Side-chain replacements in a nanobody against a YokE-like PH domain protein

The starting design is a 114-residue nanobody that sits against several strands and a neighbouring loop of a YokE-like PH domain-containing protein from Bifidobacterium crudilactis. Every structure here is a model, and every verdict on binding comes from computation, not experiment.

Target: MAAANRQDILQYLAQHDIHVNADTPMVWAEKDTRGLGAALGAFAQLAGSRYFVAVFTPERLILVRMTLGGKINVEEPFIVFDSATTKVTMKKMFLNMQYLTVLRTEDGHRMKLLASNAKGVEKREFNRSSAVKEMLGLQDKQ

Starting design: QVQLQESGGGLVQAGGSLRLSCAASGSISSSYQMGWYRQAPGKQREFVAISVLGIISYAGSVKGRFTISRDNAKNTVYLQMNSLEPEDTAVYYCNVETLDDDYWGQGTQVTVSA

Predicted structure:
Amino acid sequence: MAAANRQDILQYLAQHDIHVNADTPMVWAEKDTRGLGAALGAFAQLAGSRYFVAVFTPERLILVRMTLGGKINVEEPFIVFDSATTKVTMKKMFLNMQYLTVLRTEDGHRMKLLASNAKGVEKREFNRSSAVKEMLGLQDKQ
Amino acid sequence: QVQLQESGGGLVQAGGSLRLSCAASGSISSSYQMGWYRQAPGKQREFVAISVLGIISYAGSVKGRFTISRDNAKNTVYLQMNSLEPEDTAVYYCNVETLDDDYWGQGTQVTVSA
């Protein structure tokens, strides 16, 4: 069936009692496995979701797991991080097509995402990463 | 380093109840997602329940019968399983998810007889 859009993400979250503003920032992203060790890269290929819609709220950063075909992966739960303890930075990558988006917690855990800046994400009502960086005042710092 | 130890599994008749516990050793922030997964013989591991920052979510197959709860002071998560059915038979695993690490227990067997 058709790939999920913003409204599908909002409805999915509402089914789990997560209610966010209809215009909350959302980016399409994939896990960045570049620069990880071979063991971690192999593990990532075998185990976890590679694609997410990252939903930014004042209280929570929510990663909705997506299939390559752009549908919500309902077989696995979303992932939630506390916005107060999770620092987000975004840095422009390769011809302005992606932003390296780094999530860090104060206890040293870290995740890297390649957040899409492709114009096509707007057809699905997702934000380009450049717009989210501006809207949220995110730092360029890596 | 985080270690997770499940307990409370066993054999129970259909319609019965069990309460699983998962104690975490080491430092775990109460803001990290904790959850339960299960794996029946010959099947892929499946999500059962998660708890994070006041959010609770269940797999459709267990909603209304299972209840996850969490005691942050004891670094322990619980799964109350009611109205058990033979299809609930599986090894149940505790999970903690951080940004870059997944921590898993060794699992506890739950067997539900007809």

Numbering runs sequentially along each chain, without an antibody scheme. The binder's CDR2 and framework residues Y37 and F47 cover a largely hydrophobic patch formed by target P77, F78 and V80. In CDR3, L99 nestles among strand residues around target F81, E97 pairs with target R65, and D100 reaches target H109 and R110. From CDR1, Y32 and Q33 add hydrogen bonds. Each variant is compared with the working design, the best so far, initially this one.

What happens with I50->R/D100->S, in the binder's CDR2 and CDR3?

Result: the variant scores far below the starting design and has no reliable placement on the target. I50 lay against target P77 and F78, while D100 hydrogen-bonded to target H109 and the backbone of R110. Arginine brings charge to a nonpolar patch, and serine may be too short for those bonds. Either could be responsible.

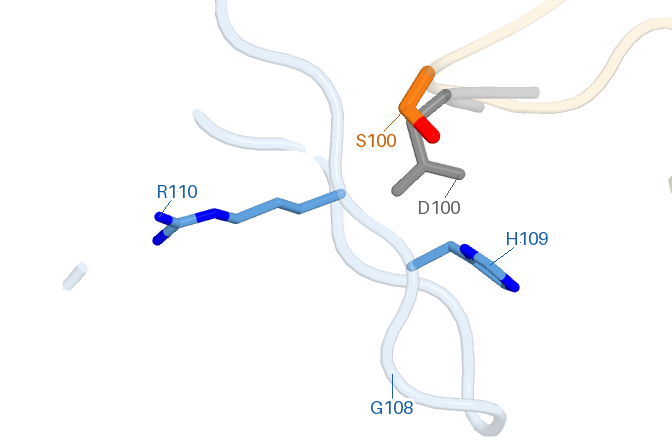
D100->S beside target G108, H109 and R110, with the old side chain gray, the new one orange and target residues blue. Here and below, any dashes link polar atoms that lie close in one sampled model; the text counts only contacts that most of the models share.

How does Q33->M/D101->S, in CDR1 and CDR3, compare?

Result: it also falls far below, with no trustworthy binding mode. Q33 hydrogen-bonded to the backbone of target V80, whereas D101 only grazed target H109. Methionine has no amide to offer a backbone, making it the likelier culprit, though the pair is not separated.

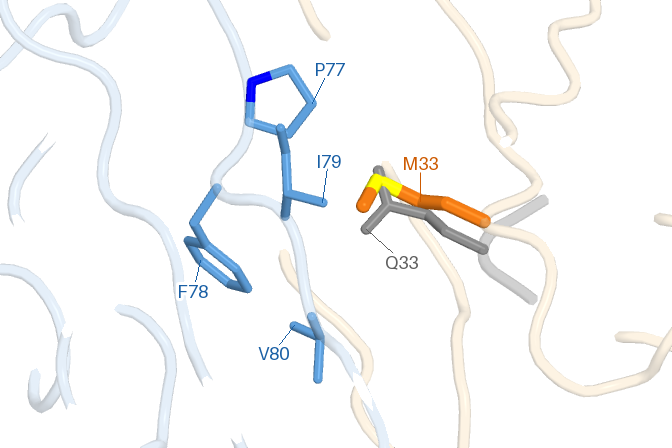
Q33->M near target P77, F78, I79 and V80.

What about I56->K/D101->T, in CDR2 and CDR3?

Result: this variant scores above the starting design and becomes the working design. Position 56 has no lasting target contact as either residue, and T101 brushes target H109 just as D101 did, so contacts do not explain the gain. Both replacements make the binder less negative, which might matter, and both are carried forward.

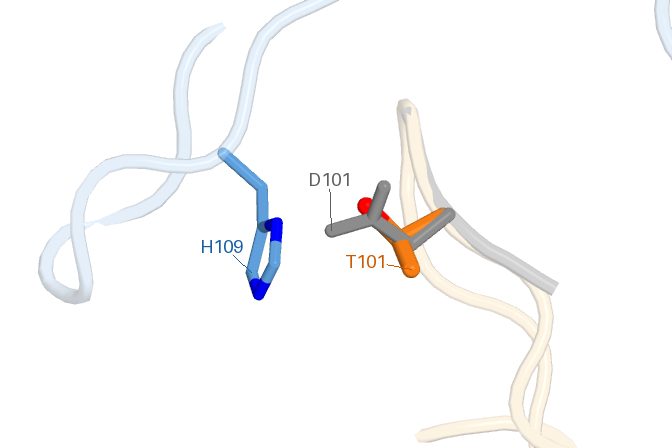
D101->T next to target H109.

How do the CDR3 neighbours L99->R/D100->Y fare?

Result: the score drops far below the working design, and the model cannot place the binder with confidence. L99 fitted among target F81, L103, R104, T105, H109, R110 and M111. Arginine would put a positive charge into a partly hydrophobic site already flanked by arginines, while tyrosine removes the carboxylate that suited target H109.

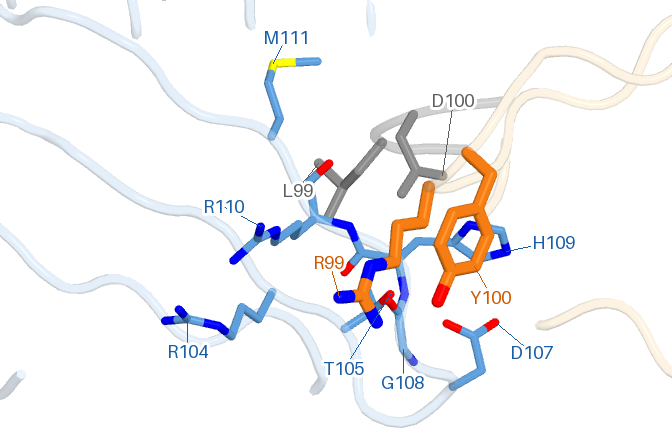
L99->R/D100->Y laid onto the earlier design's pose, with target R104, T105, H109, R110 and M111.

Where does K56->I/T101->S land, with isoleucine back in CDR2?

Result: it scores below the working design. The restored I56 skims target H16, and S101 keeps the faint touch on target H109. Such small contact changes explain little, and we cannot tell whether the lysine or the threonine is missed more.

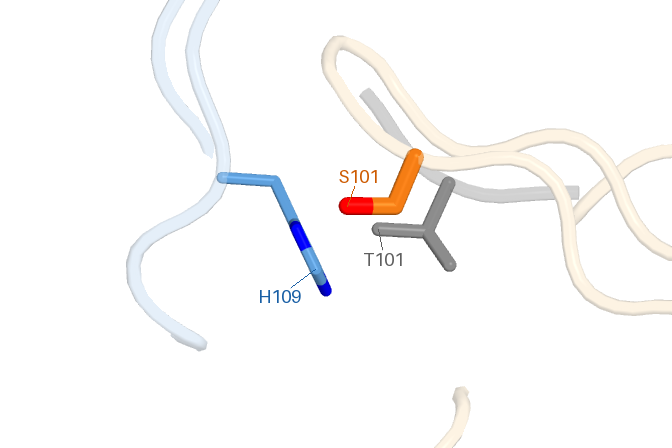
T101->S next to target H109.

What follows from Y32->D/T101->D, an aspartate each in CDR1 and CDR3?

Result: a score far below the working design, and no dependable pose. In the working design, Y32 hydrogen-bonds to target T105 and D107 and rests against the latter. An aspartate could be repelled by D107, and the second adds further negative charge.

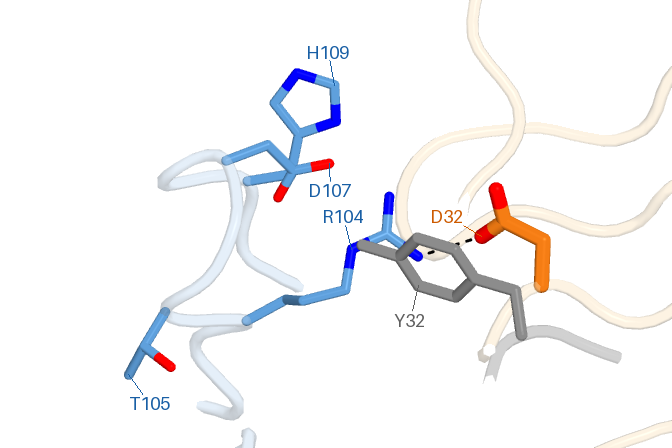
Y32->D near target R104, T105, D107 and H109.

And Y32->N/T101->G at the same two positions?

Result: this pair too scores far below, leaving the binder's position uncertain. Asparagine is neutral, so repulsion from target D107 cannot account for both outcomes. It lacks tyrosine's reach, and glycine may loosen CDR3, but their effects cannot be separated.

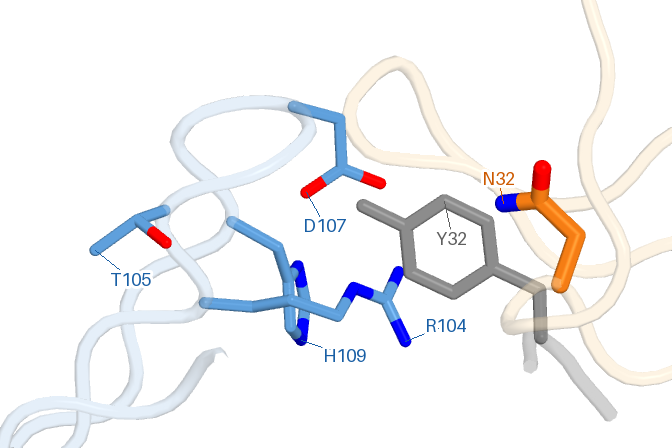
Y32->N near target R104, T105, D107 and H109.

What does Y32->S/D102->N do, again in CDR1 and CDR3?

Result: it scores above the working design and takes its place. S32 gives up the tyrosine's bonds to target T105 and D107, and position 102 has no steady contact before or after. Contacts do not explain the gain, though another negative charge has gone. Those tyrosine bonds are evidently dispensable here, so their loss alone is a poor explanation for the previous two results. Both replacements are kept.

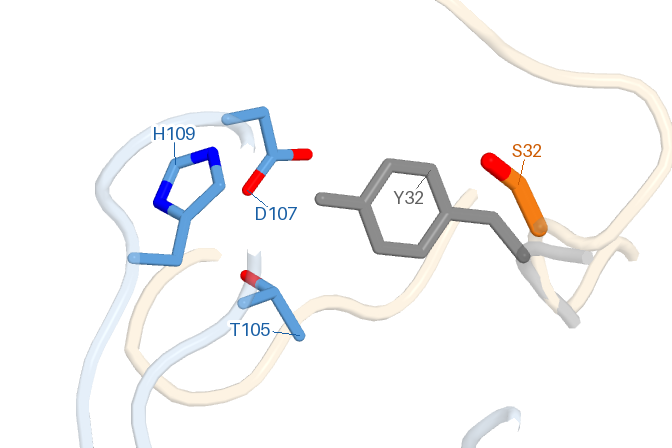
Y32->S near target T105, D107 and H109.

How does E97->D/N102->S, within CDR3, turn out?

Result: it ends up far below the working design, without a credible docked arrangement. E97 formed a salt bridge with target R65 and leaned on I79, while N102 had no steady partner. Aspartate keeps the charge but is one carbon shorter, so reach may matter.

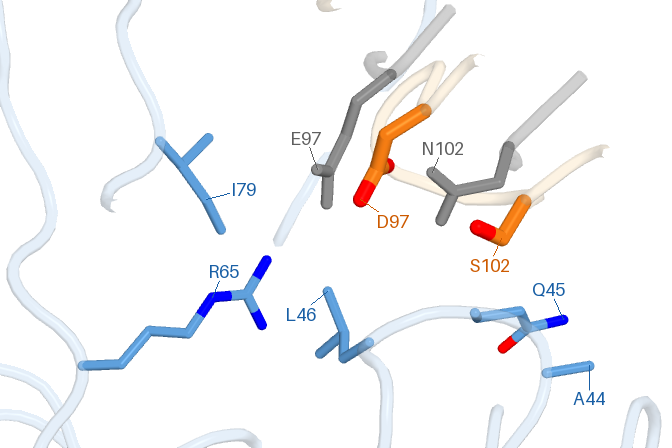
E97->D/N102->S with target Q45, L46, R65 and I79.

What becomes of S32->H/T101->D, in CDR1 and CDR3?

Result: the variant scores far below the working design. H32 gains only a glancing contact with target D107, and D101 loses the light touch on target H109. Elsewhere, binder Q33 and Y37 stop packing against target I79 and P77, suggesting that peripheral changes can disturb the main interface.

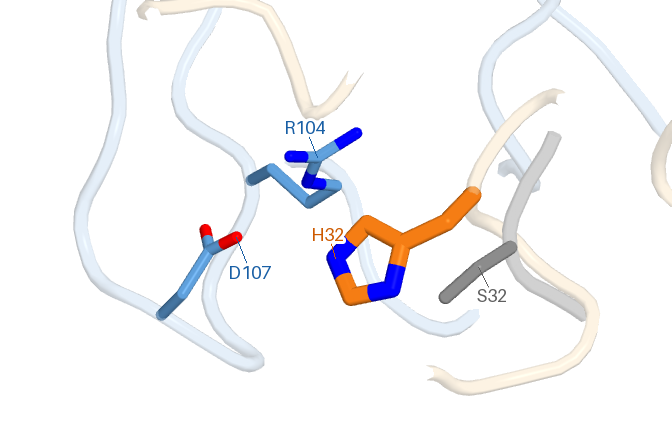
S32->H near target R104 and D107.

How does CDR3 take T98->L/L99->F?

Result: the score lies far below the working design's, and no convincing pose emerges. T98 packed against and hydrogen-bonded to target H109, a bond that leucine's side chain cannot make. Phenylalanine stays hydrophobic, but its rigid ring may fit poorly in the site around target F81 that held L99.

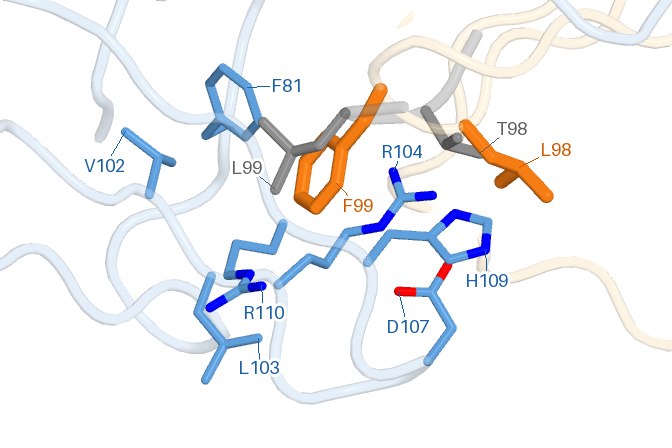
T98->L/L99->F among target F81, L103, R104, H109 and R110.

What of E97->R/L99->Y in the same loop?

Result: it likewise scores far below, with the binder's placement unresolved. Arginine swaps the salt bridge to target R65 for a meeting of like charges, and tyrosine brings bulk and a hydroxyl to the leucine's site. Either could plausibly undo the fit.

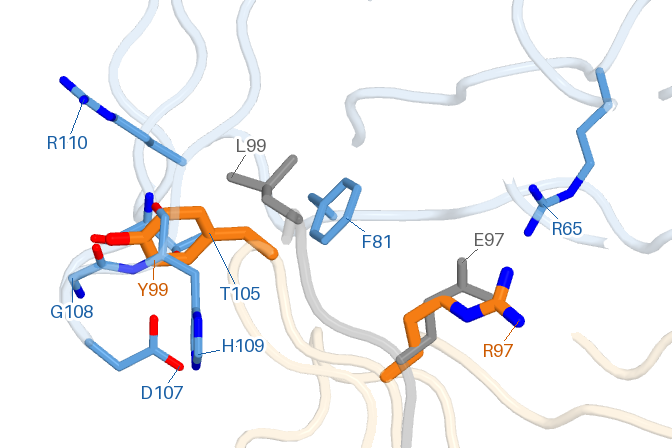
E97->R/L99->Y laid onto the earlier design's pose, with target R65, F81, T105, H109 and R110.

What comes of I50->H/I55->T, both in CDR2?

Result: this variant sits far below the working design. H50 still lies on target P77 and F78. T55 keeps target I18 and F78 and trades packing on R60 for a hydrogen bond, but loses V80. Binder Q33 and L53 also lose hydrogen bonds to the target's F78 backbone and R60, respectively, and Y37 leaves target P77. One new bond apparently cannot repay making this patch more polar.

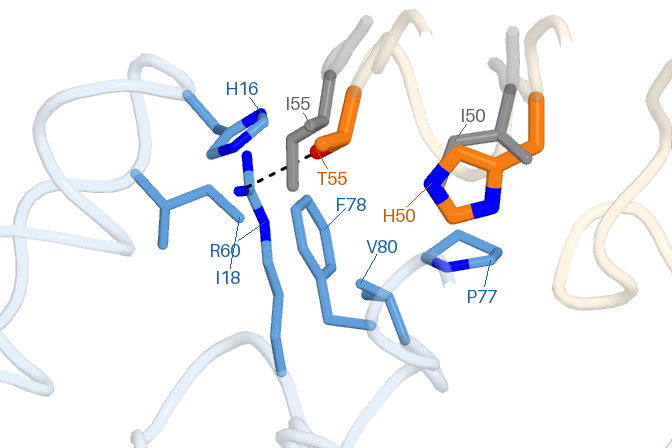
I50->H/I55->T against target I18, R60, P77, F78 and V80.

How does S32->N/T101->D, in CDR1 and CDR3, measure up?

Result: it comes in far below the working design. N32, like serine, has no steady partner, and D101 still grazes target H109, but binder T98 loses its hydrogen bond to that histidine. Every return to D101 has scored far below, always alongside a change at position 32, so the aspartate remains only a suspect.

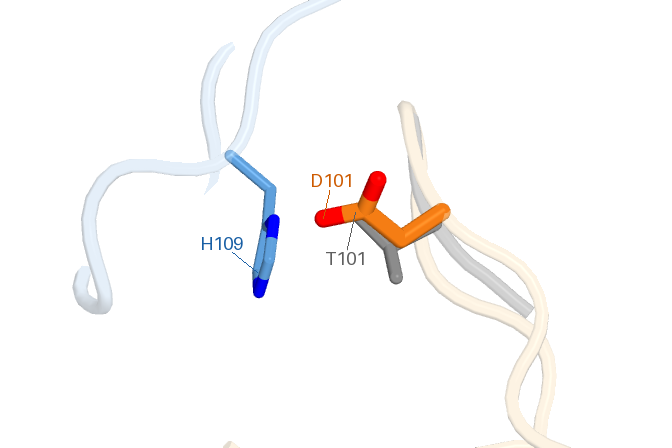
T101->D next to target H109.

What happens with L53->Y/L99->F, aromatic rings in CDR2 and CDR3?

Result: the variant scores far below the working design, and its pose shifts. L53 packed on target D82 and bonded through its backbone to target R60, whereas Y53 merely brushes target D82 and T85. F99 retains most of leucine's partners but loses target L103 and T105. Binder S31 and Q44 gain hydrogen bonds to target E106 and E75, while F47 and I50 leave target P77 and I55 leaves target I18. The larger rings may push the binder off its hydrophobic seat.

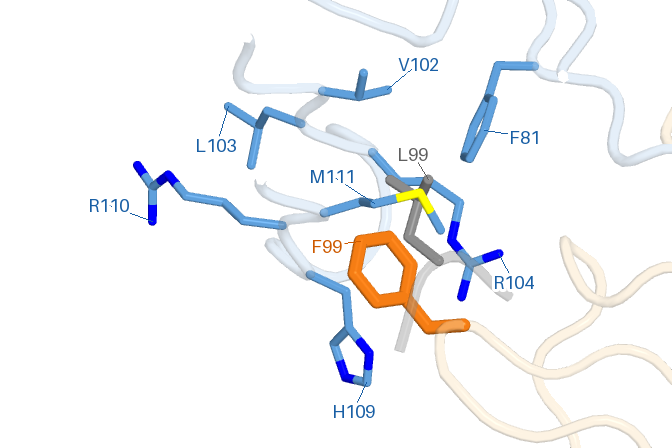
L99->F among target F81, L103, R104, H109, R110 and M111.

What about I55->V/T98->S, in CDR2 and CDR3?

Result: it scores far below the working design, with no pose the model can settle on. I55 touched target I18, R60, F78 and V80, and T98 held target H109. Each replacement removes just one carbon, which suggests that close packing matters at one or both sites.

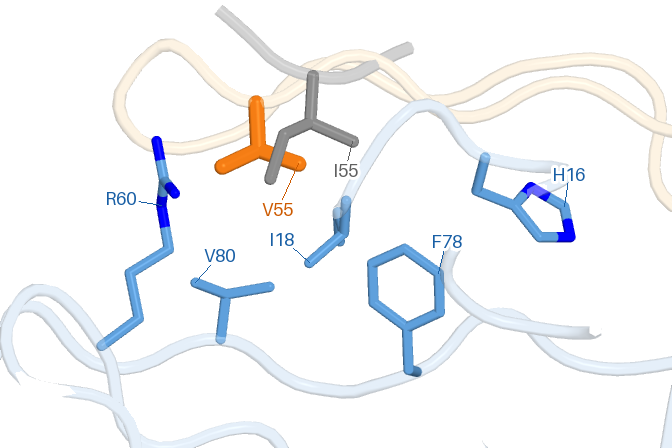
I55->V near target H16, I18, R60, F78 and V80.

The best design overall carries Y32->S/I56->K/D101->T/D102->N. It scores far above the start, and its predicted interface is moderately confident.

Final design: QVQLQESGGGLVQAGGSLRLSCAASGSISSSSQMGWYRQAPGKQREFVAISVLGIKSYAGSVKGRFTISRDNAKNTVYLQMNSLEPEDTAVYYCNVETLDTNYWGQGTQVTVSA

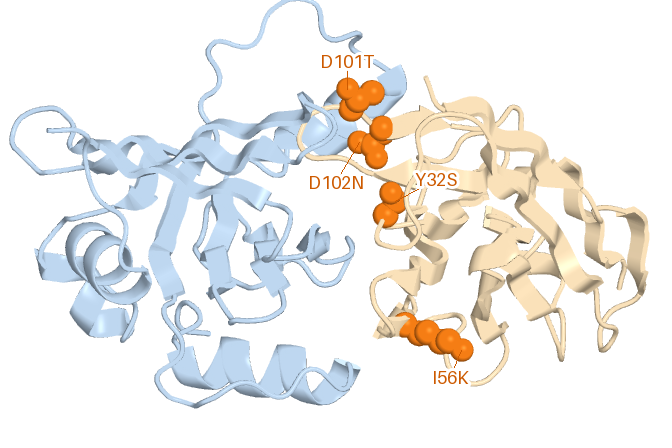
The whole final complex, with the target pale blue, the binder pale orange and side chains that differ from the start as orange spheres.

What, then, does this target want from a binder? The predictions favor hydrophobic cover for target P77, F78 and V80, supplied by binder Y37, F47, I50, V52 and I55, with L53 against target D82. They favor leucine at 99 in the site around target F81, and a full-length glutamate at 97 facing target R65. Around these, the preferred design keeps hydrogen-bonding side chains: Q33 for the backbone of target F78 and V80, S57 for target H16, and T98 and D100 for target H109.

Because replacements came in pairs, these individual preferences are inferences. The predictions argue against polar or positive groups on the hydrophobic patch, arginine or aromatic rings at 99, and shortening the side chains that carry the interface. The gains in predicted binding come at the margins, with serine at 32, lysine at 56 and neutral residues in place of aspartate at 101 and 102.